The target is a response regulator receiver protein from Burkholderiaceae, and the sequence here may be just one domain of it. The site is a mostly helical surface with adjoining loops.

Target sequence: MKSKRSPATIAVVDDDESIRMAISNLLRSANWHAIVYESANHLLVDASRSQPNLVIADIHMPGMDGFALLESIKLWQRPSPVIFITAYATQQLFEKAQASRAAGFFSKPVDGVRLLALIGEILQT

Starting design, a 63-residue minibinder: SLLEKLRRAIRLLADEARRGMPAEDVRALVAVFRGALRQRASELSPEERREVEEMLRRVEEAL

The two are predicted to dock like this:
Amino acid sequence: MKSKRSPATIAVVDDDESIRMAISNLLRSANWHAIVYESANHLLVDASRSQPNLVIADIHMPGMDGFALLESIKLWQRPSPVIFITAYATQQLFEKAQASRAAGFFSKPVDGVRLLALIGEILQT
Amino acid sequence: SLLEKLRRAIRLLADEARRGMPAEDVRALVAVFRGALRQRASELSPEERREVEEMLRRVEEAL
């Protein structure tokens, strides 16, 4: 009875509307609830209401970047895991993501199969 | 530690404020960080809580 199960909520943070829609559609096709945000600030002010179980965030965004967002999420009572996406996937950036304890790191365009598999591992579904 | 996480997050917010983040957005994030401080206050000493409140006040005063 899938209507009785509360699907996990995944926040998608990216200033590019086409990326937000592509990722949210992918997540919904896998039966996760997706909430999209155009900025880190919008997620952070909405987080007490939405209470996302996982965050997918672009690293390079206007205003607060993905690393600053990750540090802010660590302040939550139960910090959600953060998966980064980026158009500029360099070894240096990957190492920084690991040092910050990001739960994942993907280059754009995002491999949807690998993304869904990692999310399933993190959320244990 | 929570104190180190708060120091880092607030410093990054102050940097964003200096780089032109709109004042109303800065105030909203300061309110979010104060909420986090209240929710997790028991993880900090009274002296540590005062340090964090002072950091947040200074961000607001710079607006």
């Amino acid at each position: 009875m899938k209507s009785k199960r509360s699907p996990a909520t995944i926040a998608v943070v990216d200033d590019d509307e086409s990326i937000r829609m592509a990722i949210s559609n992918l997540l919904r096709s896998a039966n996760w609830h997706a909430i999209v945000y155009e900025s880190a600030n919008h997620l952070l002010v909405d987080a007490s209401r939405s209470q996302p179980n996982l965050v997918i965030a672009d690293i390079h965004m206007p205003g607060m970047d993905g690393f600053a967002l990750l540090e802010s999420i660590k302040l939550w009572q139960r910090p959600s895991p953060v998966i980064f996406i980026t158009a500029y996937a360099t070894q240096q950036l990957f190492e920084k993501a690991q040092a910050s304890r990001a739960a994942g790191f993907f280059s754009k365009p995002v491999d949807g199969v690998r993304l869904l598999a990692l999310i399933g591992e993190i959320l244990q579904t | 530690s929570l104190l180190e996480k708060l120091r880092r997050a607030i410093r990054l917010l102050a940097d964003e404020a200096r780089r032109g983040m709109p004042a109303e957005d800065v105030r909203a994030l300061v309110a979010v960080f104060r909420g986090a401080l209240r929710q997790r206050a028991s993880e900090l000493s009274p002296e540590e809580r005062r340090e964090v409140e002072e950091m947040l006040r200074r961000v607001e005063e710079a607006l």

On the target, the site takes in Asn41, Leu44 and Val45 on one helix, Gly63 and Met64 in a loop, a helical face from Phe67 to Leu75, and the loop residues Trp76 and Gln77. Each step made one swap in the working design, meaning the best binder up to that point. All structures and outcomes here were computed, not measured.

## Step 1: Arg8 to Lys

Arg8 sat in the binder's first helix, with unknown contacts because the starting design could not be placed reliably. The Lys8 variant was predicted to bind better and became the working design. Lys8 lay against the target's Glu71 and formed a salt bridge with it. Arginine is also positive, so lysine's shorter, slimmer shape probably made the difference.

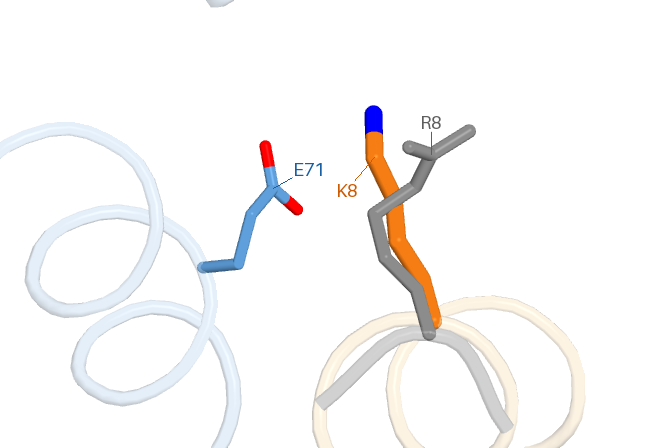
Arg8 to Lys beside the target's Glu71, with the old side chain in gray, the new one in orange and the target residue in blue. In every panel, a dashed line is a polar contact in that particular model; a bond that most other predictions lack is treated as absent in the text.

## Step 2: Val32 to Ile

Val32, in the binder's second helix, rested on the target's Val45. The predicted affinity with Ile32 fell far behind that of the working design, and no dependable binding arrangement emerged. Isoleucine adds only one carbon, which suggests very little spare room here.

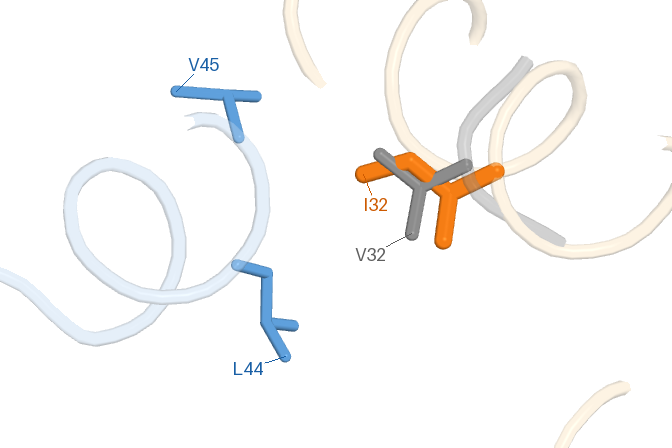
Val32 to Ile, with the target's Leu44 and Val45.

## Step 3: Met21 to Arg

Met21, in the loop between those two binder helices, leaned on the target's Met64. Modelled binding deteriorated sharply after the swap to Arg, leaving the binder's placement uncertain. A charged group was probably a poor partner for that nonpolar side chain.

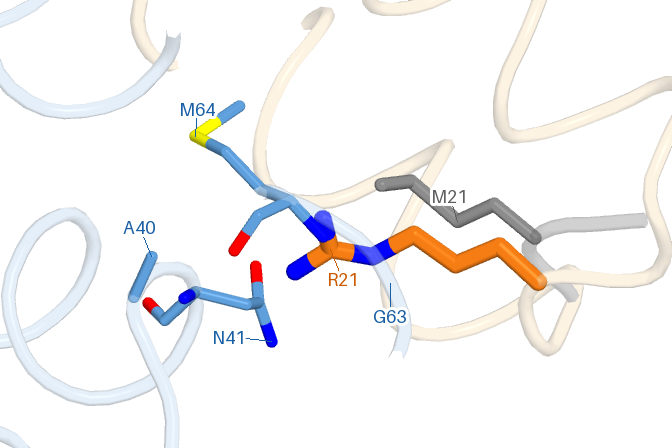
Met21 to Arg, with the target's Ala40, Asn41, Gly63 and Met64.

## Step 4: Ala36 to Gly

Ala36, in the second helix, just grazed the target's Leu75. With Gly there, the binder was expected to bind much less tightly, and it had no trustworthy fit. Little direct contact was at stake, so glycine's tendency to loosen helices is a plausible cause.

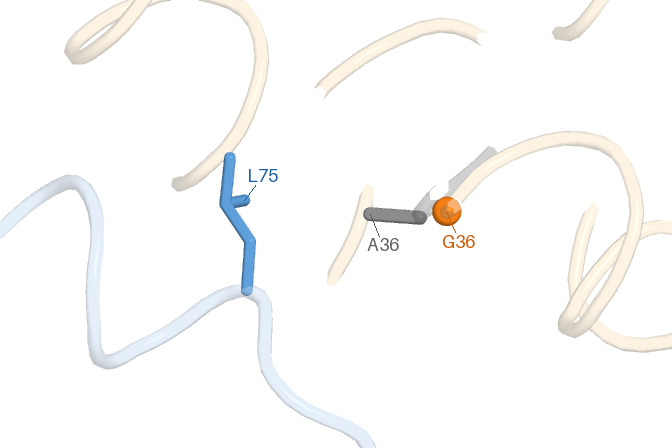
Ala36 to Gly, overlaid on the working design's pose beside the target's Leu75.

## Step 5: Leu29 to His

Leu29, in the second helix, nestled against the target's Asn41 and Leu44. The computed interface was far worse for the His29 variant, and its contacts could not be assigned. A rigid, polar ring likely could not replace leucine's hydrophobic packing.

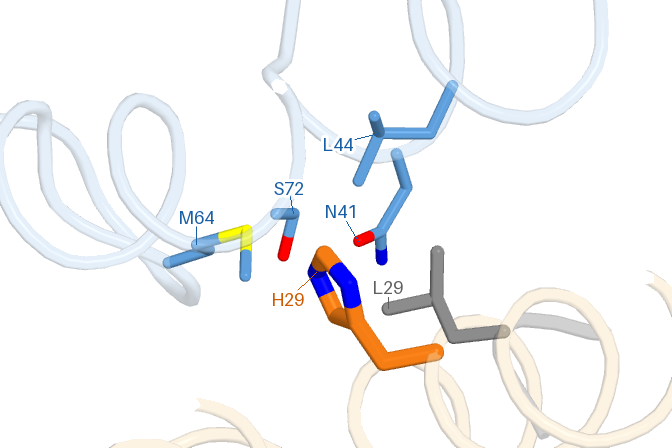
Leu29 to His, with the target's Asn41, Leu44, Met64 and Ser72.

## Step 6: Lys8 to Ala

The binder's Lys8 held the salt bridge to the target's Glu71. Predicted affinity with Ala8 trailed the working design's by a wide margin, and the complex lost its defined geometry. Alanine has neither the charge nor the reach, so the swap probably removed an anchor.

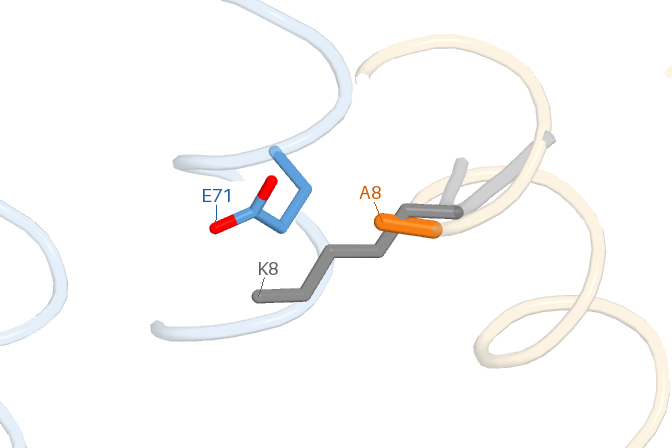
Lys8 to Ala, with the target's Glu71.

## Step 7: Glu16 to Ala

Glu16, in the first helix, pressed on the target's Gly63 and Met64, with its negative charge near the target's Asp65. Predicted binding improved greatly after the swap, and Ala16 was carried forward.

Ala16 only brushed Gly63 and Met64, while the binder's Leu29 gained contact with Met64. Relieving the repulsion between two acids likely outweighed the lost packing, and the smaller residue may have let the second helix settle closer.

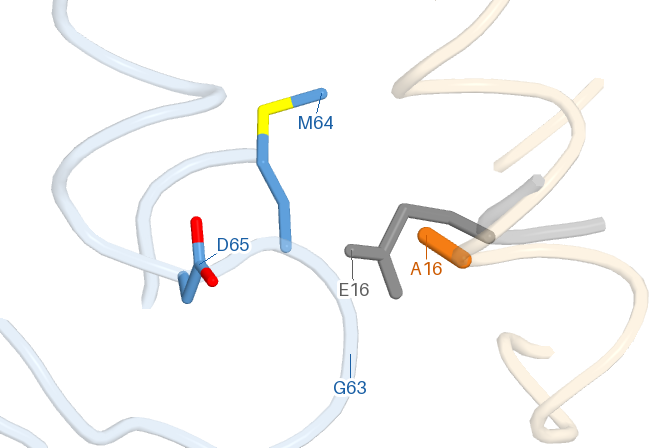
Glu16 to Ala, with the target's Gly63, Met64 and Asp65.

## Step 8: Lys8 to Ala, alongside Ala16

In the new working design, Lys8 still paired with the target's Glu71. With Ala8, the binder was again expected to bind much less tightly. This time it kept a defined position, with alanine scarcely reaching Glu71. Ala16 apparently helped hold the binder in place but could not make up for the salt bridge.

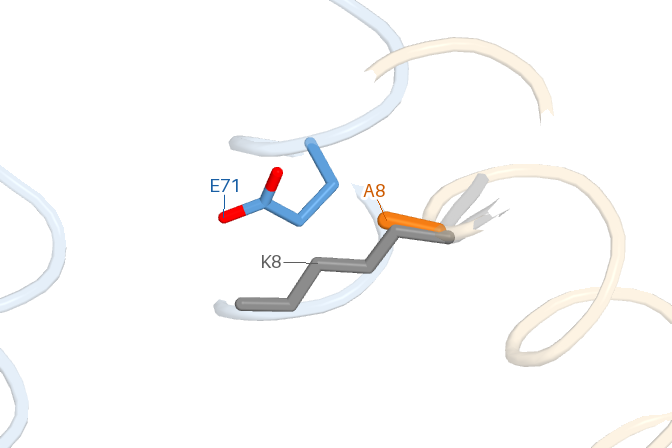
Lys8 to Ala, shown beside the target's Glu71.

## Step 9: Ala28 to Leu

Ala28, in the second helix, made glancing contact with the target's Val45. The Leu28 variant was predicted to bind worse. Leucine touched Val45 just as lightly, and the binder's Leu29 lost the target's Met64. The added bulk may have nudged the helix without earning any packing of its own.

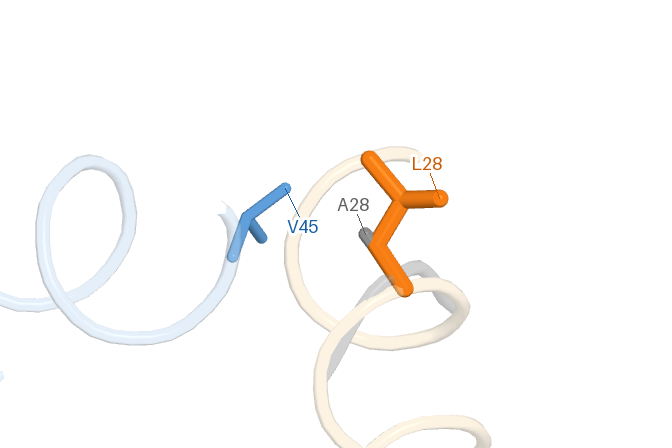
Ala28 to Leu, with the target's Val45.

## Step 10: Ala9 to Asn

Ala9, in the first helix, sat against the target's Leu75. The computed affinity with Asn9 was far below that of the working design.

Yet Asn9 hydrogen bonded to the backbone of the target's Glu71 and Ser72 and to the Ser72 side chain, and lay against Ser72 and Leu75. Elsewhere, the binder's Lys5 gained packing on the target's Lys74, while its Phe33 lost Ser72. Burying an amide means stripping away water, and the new bonds may not have repaid that cost and the lost Phe33 contact.

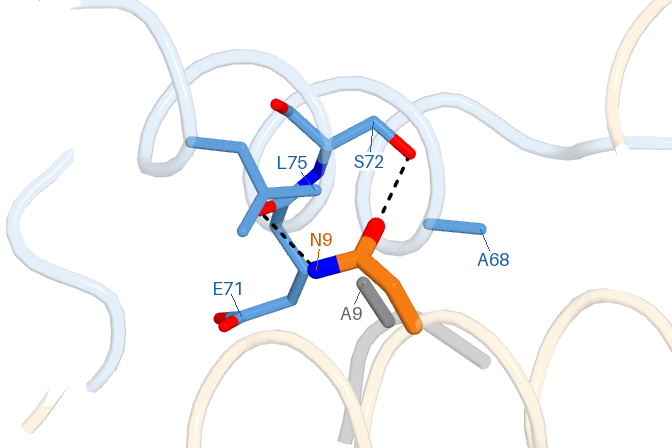
Ala9 to Asn, with the target's Ala68, Glu71, Ser72 and Leu75.

## Step 11: Leu13 to Lys

Leu13, in the first helix, only skimmed the target's Met64. Modelled binding deteriorated severely with Lys13, and the binder found no convincing placement. So light a contact does not explain the loss, though leucine may support the binder's own core.

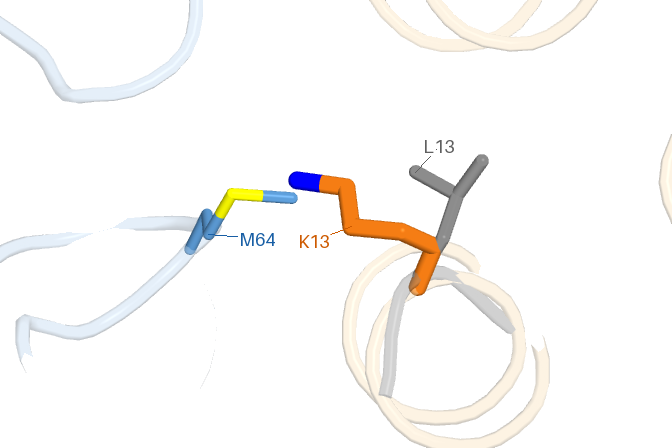
Leu13 to Lys, overlaid on the working design's pose beside the target's Met64.

## Step 12: Leu13 to Arg

The same leucine, at the edge of the target's Met64, was next swapped for arginine. The binder was expected to bind far less tightly, again without a reliable arrangement. Two positive residues faring alike suggests that this position needs to stay nonpolar.

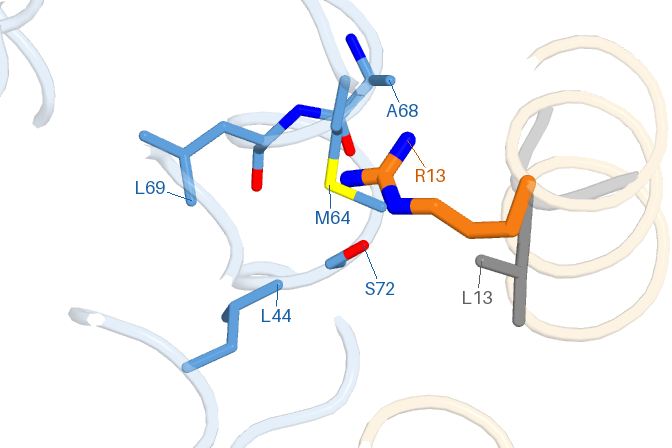
Leu13 to Arg, overlaid on the working design's pose with the target's Leu44, Met64, Ala68, Leu69 and Ser72.

## Step 13: Met21 to Val

The binder's loop residue Met21 now covered both Gly63 and Met64 of the target. For the Val21 variant, the predicted interface was much worse.

Valine kept only Gly63. The binder's Ala16 packed more closely on Met64, but its Leu29 lost that residue and its Arg19 lost a hydrogen bond to the Gly63 backbone. Taken with the arginine result, this suggests position 21 needs both length and nonpolar character.

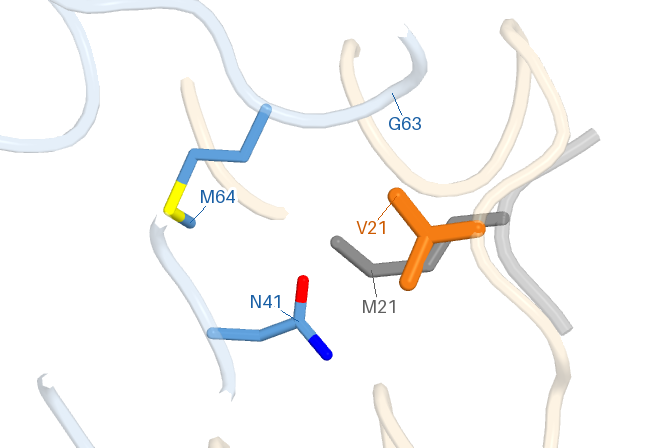
Met21 to Val, with the target's Asn41, Gly63 and Met64.

## Step 14: Leu6 to Phe

Leu6, in the first helix, lay against the target's Leu75. Predicted affinity with Phe6 far exceeded that of the working design, and the swap was kept.

Phe6 also rested on Leu75. The binder's Ala9 gained contact with the target's Glu71, its Gln39 backbone hydrogen bonded to the target's Gln77, and its Arg40 bonded to the backbone of the target's Lys74. The broad ring may have covered Leu75 better, though how much each new contact contributed was unclear.

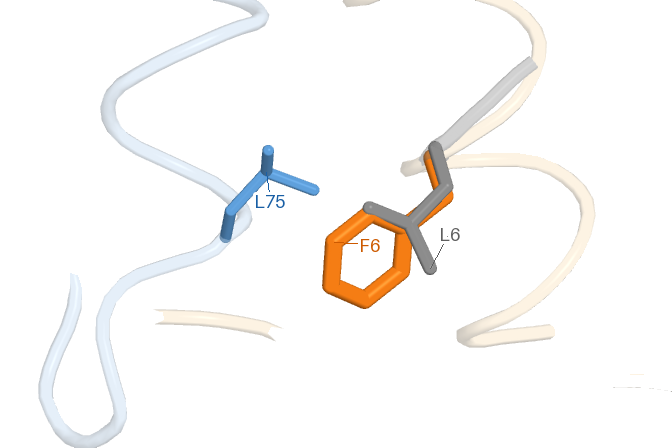
Leu6 to Phe, with the target's Leu75.

## Step 15: Asp25 to His

Asp25, early in the second helix, contacted the target's Asn41. Computed binding remained comparable after the swap, so Asp25 stayed. His25 made the same contact, which implies that a negative charge was not essential there.

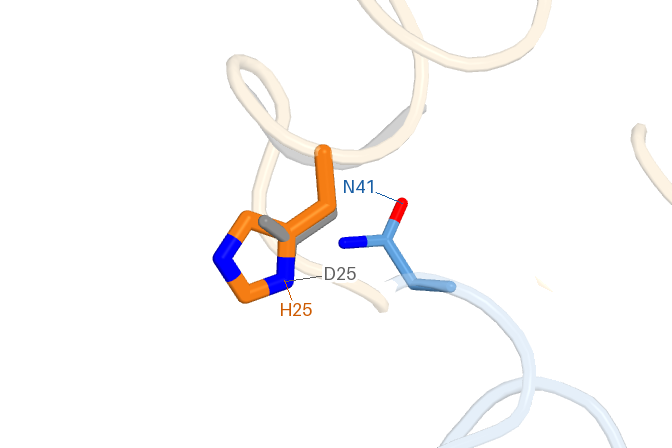
Asp25 to His, with the target's Asn41.

## Step 16: Lys5 to Leu

Lys5, in the first helix, lightly touched the target's Lys74 and Leu75. With Leu5, the binder was expected to bind about as tightly, and the swap was not kept. Leucine settled on Lys74, but the binder lost Ala9's contact with the target's Glu71 and Arg19's hydrogen bond to the target's Gly63. These changes either cancelled out or mattered little.

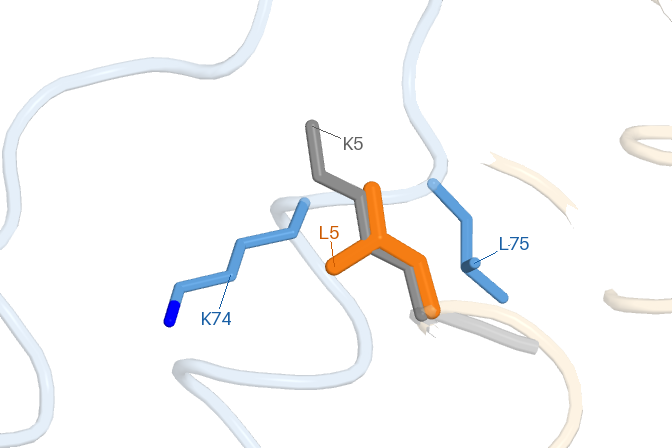
Lys5 to Leu, with the target's Lys74 and Leu75.

## Step 17: Arg40 to Leu

Arg40, in the second helix, hydrogen bonded to the backbone of the target's Lys74, Leu75 and Trp76 and lay along its Gln77. The Leu40 variant was predicted to bind worse.

Leucine merely grazed Leu75, and the bond from the binder's Gln39 to Gln77 disappeared. Arginine likely suits this spot because it can cap the carbonyls exposed where the target's helix ends, which a hydrocarbon cannot do.

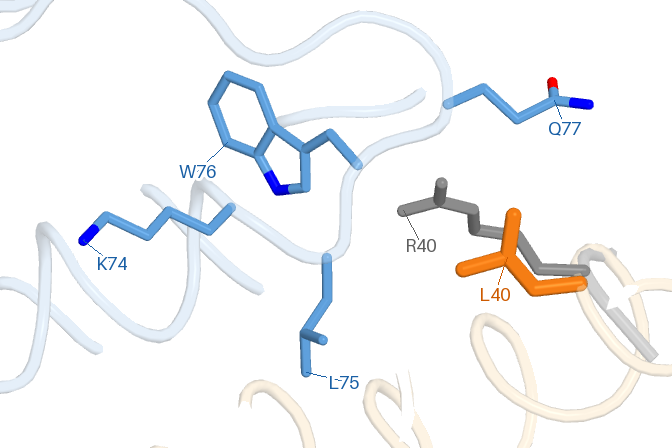
Arg40 to Leu, with the target's Lys74, Leu75, Trp76 and Gln77.

## Step 18: Ala36 to Ile

The binder's Ala36 still made only marginal contact with the target's Leu75. Predicted affinity with Ile36 roughly equalled that of the working design, which kept its alanine.

Isoleucine packed against Leu75, and the binder's Lys5 against the target's Lys74, but the three contacts that had arrived with Phe6 were lost. The new packing may have offset them. Since glycine fared badly and both alanine and isoleucine were tolerated, a steady helix probably matters more here than size.

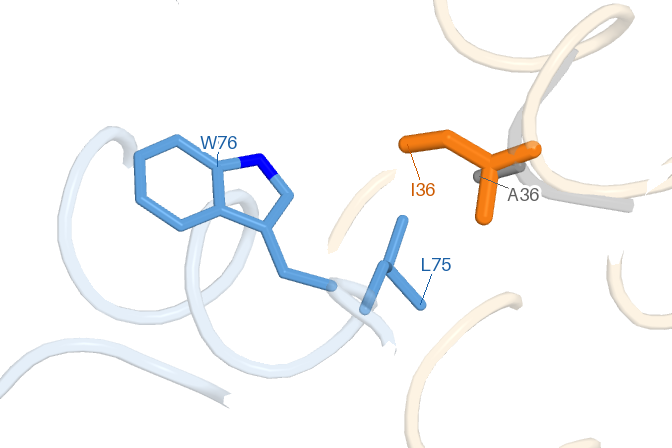
Ala36 to Ile, with the target's Leu75 and Trp76.

## The resulting design

The best design came from step 14 and combined Arg8 to Lys, Glu16 to Ala and Leu6 to Phe. It was predicted to bind far better than the start, with a confidently modelled interface.

Final sequence: SLLEKFRKAIRLLADAARRGMPAEDVRALVAVFRGALRQRASELSPEERREVEEMLRRVEEAL

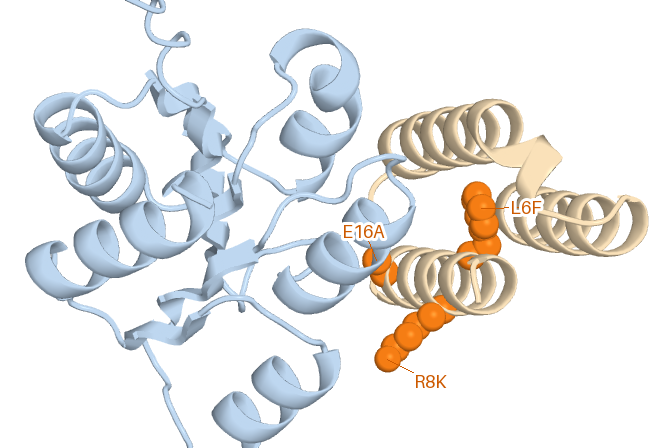
The whole final complex, with the target in pale blue, the binder in pale orange and the side chains that differ from the start as orange spheres.

For this target, the predictions favor nonpolar packing backed by two well-placed positive residues. Around the target's Leu75, they favor an aromatic ring at binder position 6 and a small, nonpolar Ala9, with the binder's Leu12 and Phe33 covering the same helix, though neither was varied. Toward the target's Met64, Leu44 and Val45, they favor a long, uncharged Met21, a hydrophobic Leu29 and a compact Val32. The binder's Lys8 pairs with the target's Glu71, and its Arg40 bonds to the backbone at the end of that helix. Binder positions 5 and 25 each tolerated the one alternative tried.

The predictions argue against an acid at binder position 16, near the target's Asp65, where alanine did far better. They also disfavor positive charge at 13 or 21, polar replacements at 9 or 29, extra bulk at 28 or 32, and glycine at 36.